Scientist: The target is a Micrococcales acylphosphatase: MTGDGPRDRRDEGALRALVHGHVQGVGFRWATRRRAGALGLECDAQNLPDGTVLVTARGPVDTVAELLAWLRGGSTPGHVTRVDVDEV

The starting nanobody, numbered sequentially along its chain, is: EVQLVESGGGLVQPGGSLTLSCAASGFTYRIIYTAWYRQAPGKKRELVAGIWSRGTINYMDSVKGRFTISRDNAKNSVYLQMNSLRAEDTAVYYCATVFAKRDSSGRAVLYELWGQGTLVTVSS

This is the structural model for those sequences.
């Protein structure tokens, strides 16, 4: 079947990450959306007035975690100095 | 209540070694990523090394070849082996873990929990 089975919500995940560094005006949002799309994730990347980029993503939890790995240590445009995830 | 407990810090001479451990207790959530950060007085906290649940590892450049991060899933613990220590490695080392916690809709939301820190001093 061409992929219209219901998703198992127990495997669905979400990320809200605030990305710091030299990340605006360097292709970072485009690269992030491209990486997320290749992973099959829903993703938004938004420049904020303080120079950070807010990244939100939804999809299988392990795949969302792969996007976070890329944000923190992958070959991103610009220069990422810190990625904040919500704290407990 | 979930907790991260760091241990293994202490005073060591340049060239020496220490092993830091980070143990998660009271933890029923899926652990996604565990990392060591460090902060020297008057400096910004920086990522030292991280390990993903799927096994991918990253290091900051200045510690590559000297530090090794590893994980023991049975003990819910992550270790940082620090060799060839230098004065510049002096800092408080913090363990942090990203975990998945289900919300009311059943979606696994990623959160991060931090330990209290363990002091490493490298001095003659």

All structures and binding changes here are computed predictions, not laboratory measurements.

What does the binder replacement E112→R in CDR3 do?

Colleague: Predicted affinity decreases sharply. E112 forms a salt bridge with target R72 and a backbone hydrogen bond with target D86. Arginine would put two positive charges together, a likely cause, though the variant cannot be placed reliably. E112 stays.

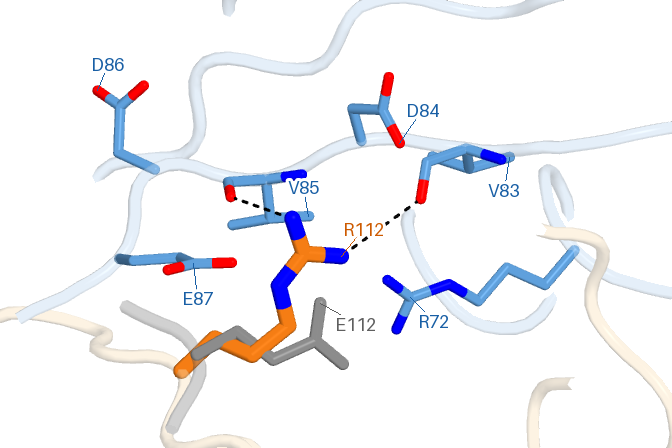
E112→R near target R72 and D86, with the old side chain gray, the new one orange and target residues blue. Throughout, dashed lines are the polar contacts of just the one model drawn; the text counts only contacts that most of the models share.

Scientist: And its neighbour, Y111→H?

Colleague: Predicted binding is essentially unchanged. Either ring rests against target D86, and a new contact between binder K44 and target H79 brings no evident benefit. The starting sequence remains the best design so far.

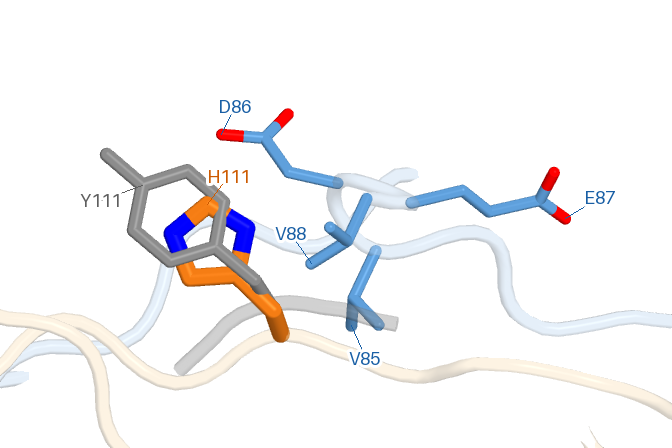
Y111→H beside target D86 and V88.

Scientist: What about R30→V in CDR1?

Colleague: It is predicted to destabilize the complex. Valine cannot reproduce arginine's salt bridge to target D62, which may explain the loss, although the variant's geometry is uncertain.

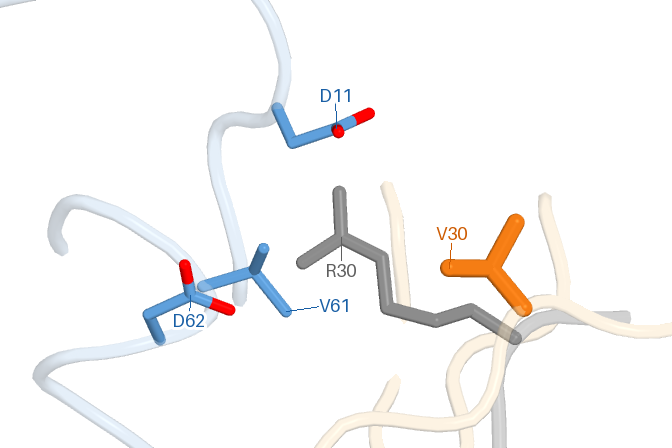
R30→V with target D11, V61 and D62.

Scientist: Suppose R30→K comes with R102→D in CDR3?

Colleague: The modelled interaction gets weaker, so both arginines stay. Lysine may reach target D62 less well, and aspartate's side chain cannot donate a hydrogen bond to the backbone of target R10 as arginine can. With two replacements and no dependable structure, the blame cannot be assigned.

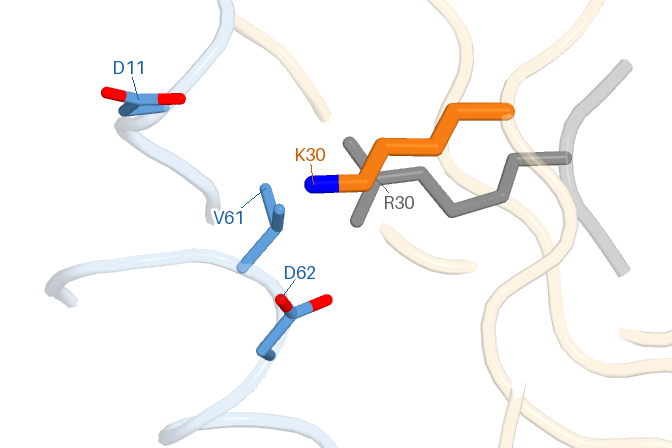
R30→K with target D11, V61 and D62.

Scientist: How does A108→L in CDR3 fare?

Colleague: Predicted affinity increases, and L108 is carried forward. It keeps the backbone hydrogen bonds to target E12 and A14 and the contact with V61, while also reaching D11. The larger side chain probably covers more surface, outweighing a lost salt bridge between binder R54 and target E66.

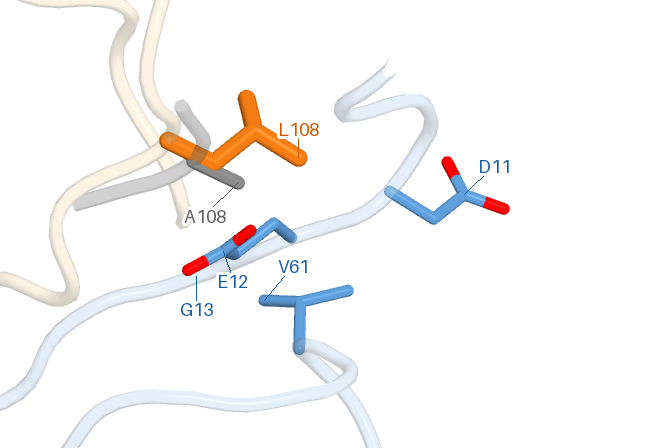
A108→L among target D11, E12 and V61.

Scientist: On that background, what happens with F99→G in CDR3?

Colleague: Predicted binding is weaker. Phenylalanine lies against target V88, whereas glycine makes no lasting contact. Binder Y111 also loses its packing, and E112 its backbone bond to target D86, suggesting that flexible glycine loosens the loop.

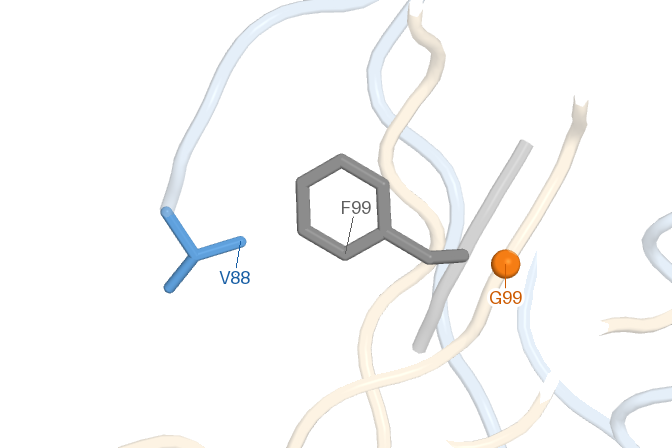
F99→G beside target V88.

Scientist: And F99→Y?

Colleague: Predicted affinity decreases here too, so F99 stays. Tyrosine fails to hold the contact with target V88, and binder E112 again loses its bond to target D86. A ring alone seems insufficient, and the added hydroxyl may suit this spot poorly.

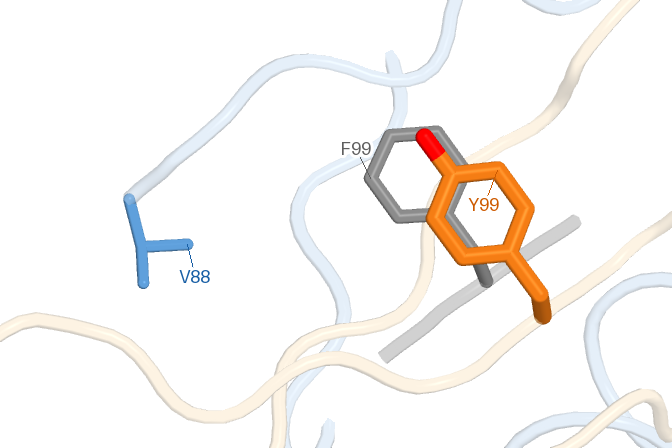
F99→Y beside target V88.

Scientist: What does W52→T do in CDR2?

Colleague: The modelled interaction gets much stronger, making this the best design so far. Tryptophan lies on target A65 and A69, while threonine touches and hydrogen-bonds to E66. Binder Y33 now meets target A69 and R72, and binder R30 meets target V61, although F99 and Y111 lose their packing. A small polar residue plausibly lets the nanobody settle better against this helix.

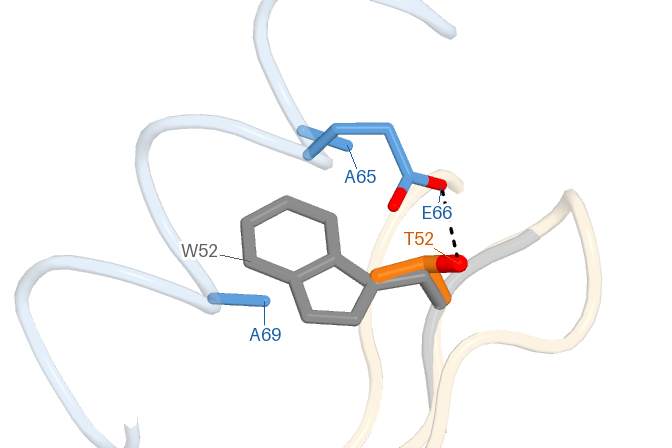
W52→T near target A65, E66 and A69, with the old binder laid onto the new pose.

Scientist: How about I32→Y in CDR1?

Colleague: Predicted affinity holds about level, and the replacement is not kept. Tyrosine still touches target V61 but trades A65 for D62. Binder R107 gains a salt bridge to target E12 as binder R30 loses one to target D11, so the changes may cancel.

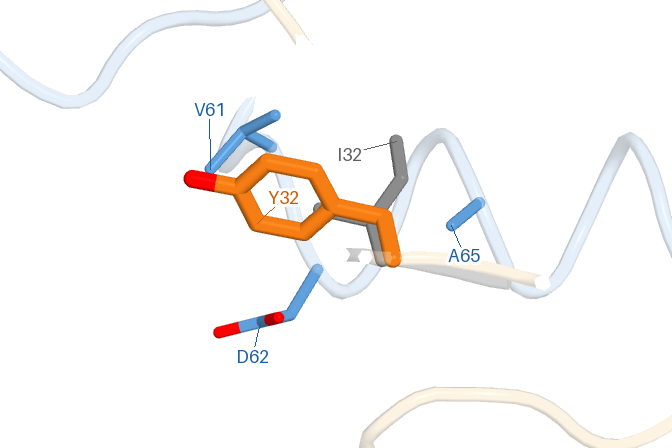
I32→Y against target V61, D62 and A65.

Scientist: What follows from A100→M in CDR3?

Colleague: It is predicted to destabilize the complex, so alanine stays. Both residues touch target V61, but methionine seems to crowd its neighbours: binder R30, R102 and L108 lose contacts with target V61, R10 and D11, respectively.

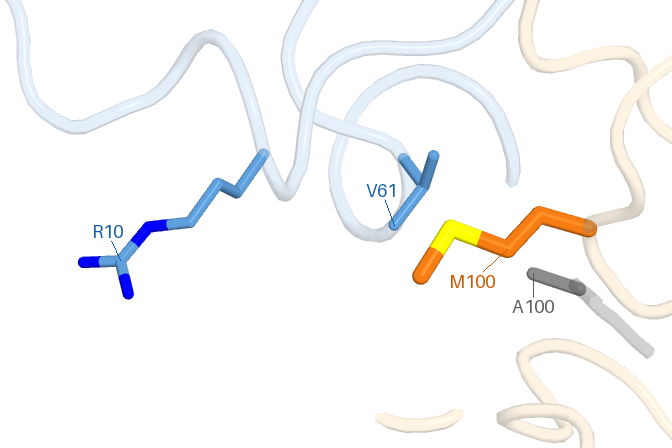
A100→M near target R10 and V61.

Scientist: What about I32→M in CDR1 together with R107→I in CDR3?

Colleague: Predicted binding is stronger, and both join the best design so far. Methionine keeps target V61 and A65 and adds D62. Isoleucine removes a positive charge near target R58 and fits against E12, G13 and R58. Binder F99 and Y111 also regain their packing. Better fit and relieved repulsion are both plausible, but neither replacement is seen alone.

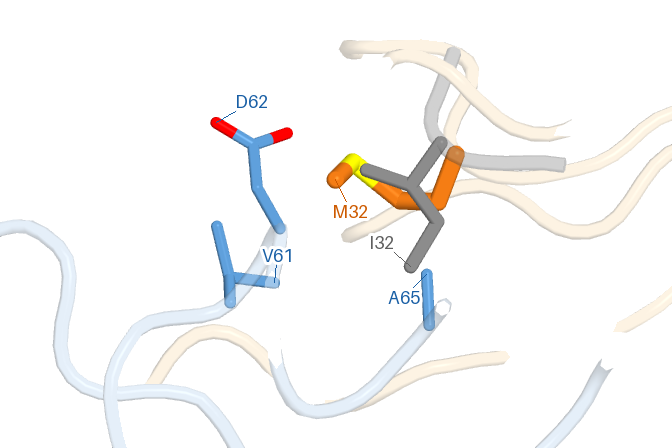
I32→M against target V61, D62 and A65.

Scientist: And T52→K in CDR2?

Colleague: Predicted affinity decreases steeply, so threonine stays. Lysine forms a salt bridge with target E66 and a hydrogen bond with T63, but the binder shifts. Its R30 loses the salt bridge to target D62, while its M32 and Y33 leave target A65 and R72. Accommodating the long side chain apparently costs more than the new charge pair returns.

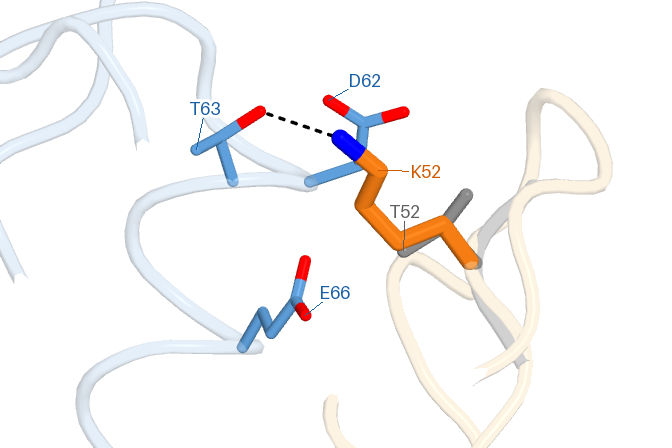
T52→K near target D62, T63 and E66, with the old binder laid onto the new pose.

Scientist: What do L110→F and Y111→K do together in CDR3?

Colleague: The modelled interaction is about as strong as before, and neither is kept. Phenylalanine retains the backbone bond to target A14 and the contact with L15, adding V61, V64 and A65. Lysine touches target D86 but gives up V88. The replacements may offset each other, or each may matter little.

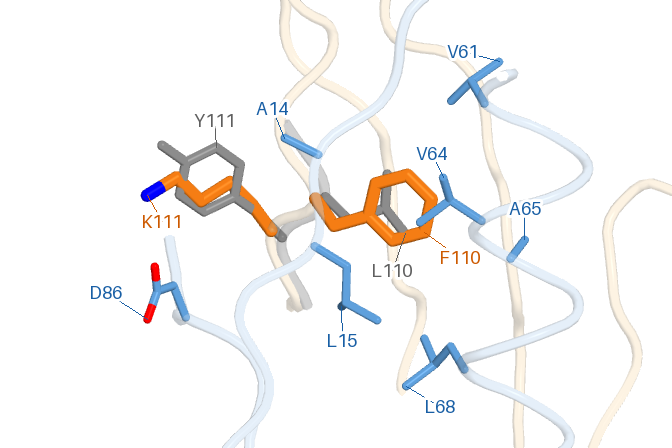
L110→F and Y111→K with target A14, L15, V61, V64, A65 and D86.

Scientist: How about T52→W in CDR2 with F99→M in CDR3?

Colleague: Predicted binding is far weaker, and the pair is dropped. The hydrogen bond from position 52 to target E66 disappears, binder Y33 leaves target A69 and R72, and methionine only grazes target V88. The earlier result at position 52 points to tryptophan's bulk, though losing F99 may contribute.

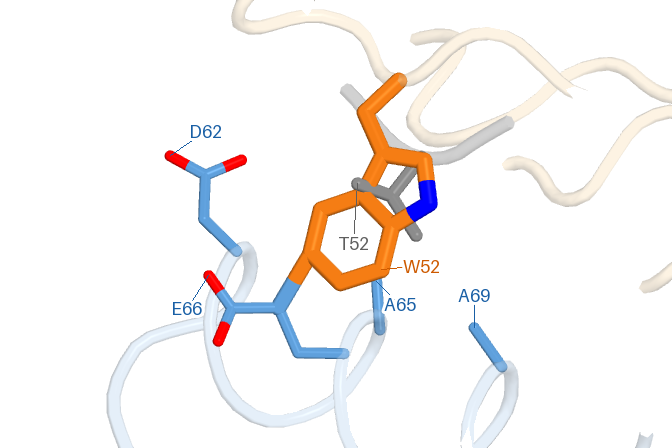
T52→W near target A65, E66 and A69.

Scientist: And R54→K in CDR2 with V109→I in CDR3?

Colleague: Predicted affinity hardly moves, so neither is adopted. Lysine preserves the charge, the hydrogen bond to target T63 and the packing against D62 and E66. Binder position 109 only brushes target A14 with either residue.

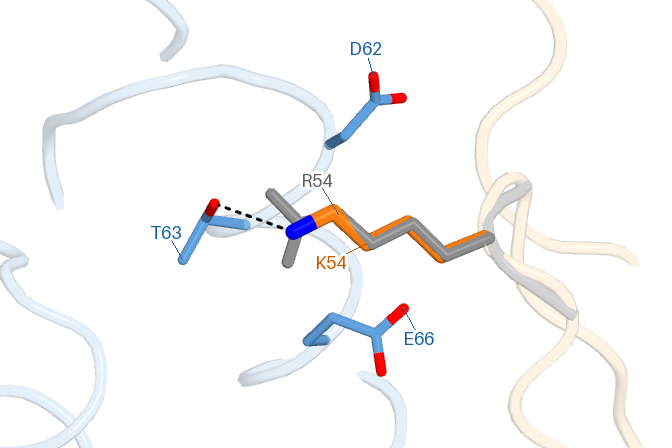
R54→K beside target D62, T63 and E66.

Scientist: What about R54→E in CDR2 with Y111→K in CDR3?

Colleague: Predicted binding stays much the same, and the best design so far stands. Glutamate loses the hydrogen bond to target T63 and puts a negative charge near D62, while lysine forms a salt bridge with target D86. A gain could be masking a penalty, or both positions could be tolerant.

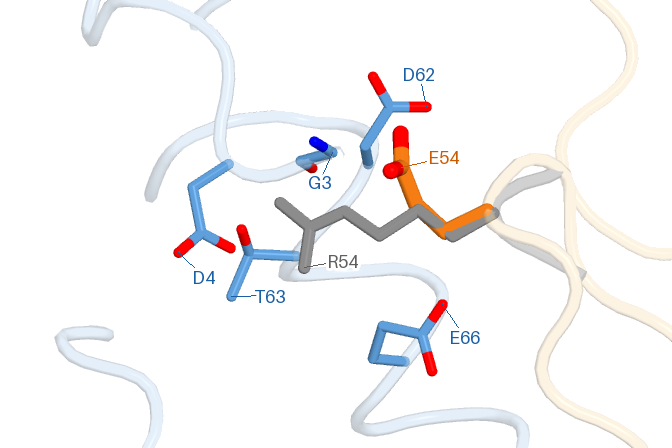
R54→E beside target D62, T63 and E66.

Scientist: Which design comes out best overall?

Colleague: The one carrying A108→L, W52→T, I32→M and R107→I. Its predicted binding is far stronger than the starting nanobody's, and its interface is modelled with confidence.

Its sequence is: EVQLVESGGGLVQPGGSLTLSCAASGFTYRIMYTAWYRQAPGKKRELVAGITSRGTINYMDSVKGRFTISRDNAKNSVYLQMNSLRAEDTAVYYCATVFAKRDSSGILVLYELWGQGTLVTVSS

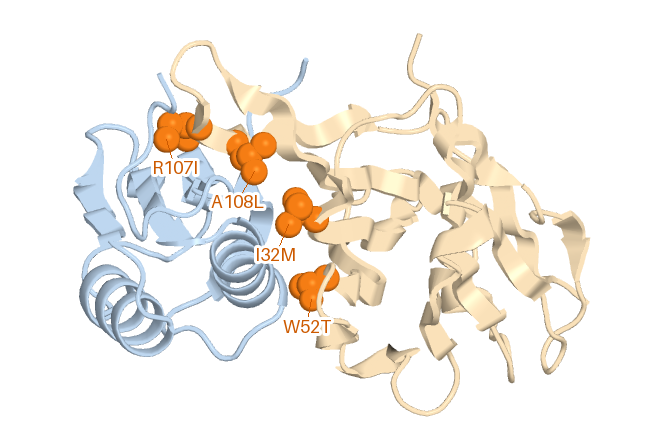
The whole final complex, with the target pale blue, the binder pale orange and side chains that differ from the start as orange spheres.

Scientist: So what does this target want from a binder?

Colleague: Along the target helix from V61 to G73, the predictions favor complementary charges and a close fit: binder R30 opposite target D62, and binder E112 opposite target R72. The clearest gain comes from small, polar threonine at binder position 52, hydrogen-bonded to target E66.

In CDR3, they favor keeping the backbone bonds from binder positions 108, 110 and 112 to target E12, A14 and D86, with leucine at 108, phenylalanine at 99 and a small residue at 100. Methionine at 32 and uncharged isoleucine at 107, beside target R58, are favored as a pair. Binder positions 54, 109 and 111 appear more permissive, though that evidence comes mostly from paired replacements.

The predictions argue against long or bulky residues at binder positions 52 and 100, glycine or tyrosine at 99, valine at 30 and a positive charge at 112. They also suggest judging any new contact by what it displaces elsewhere in the interface.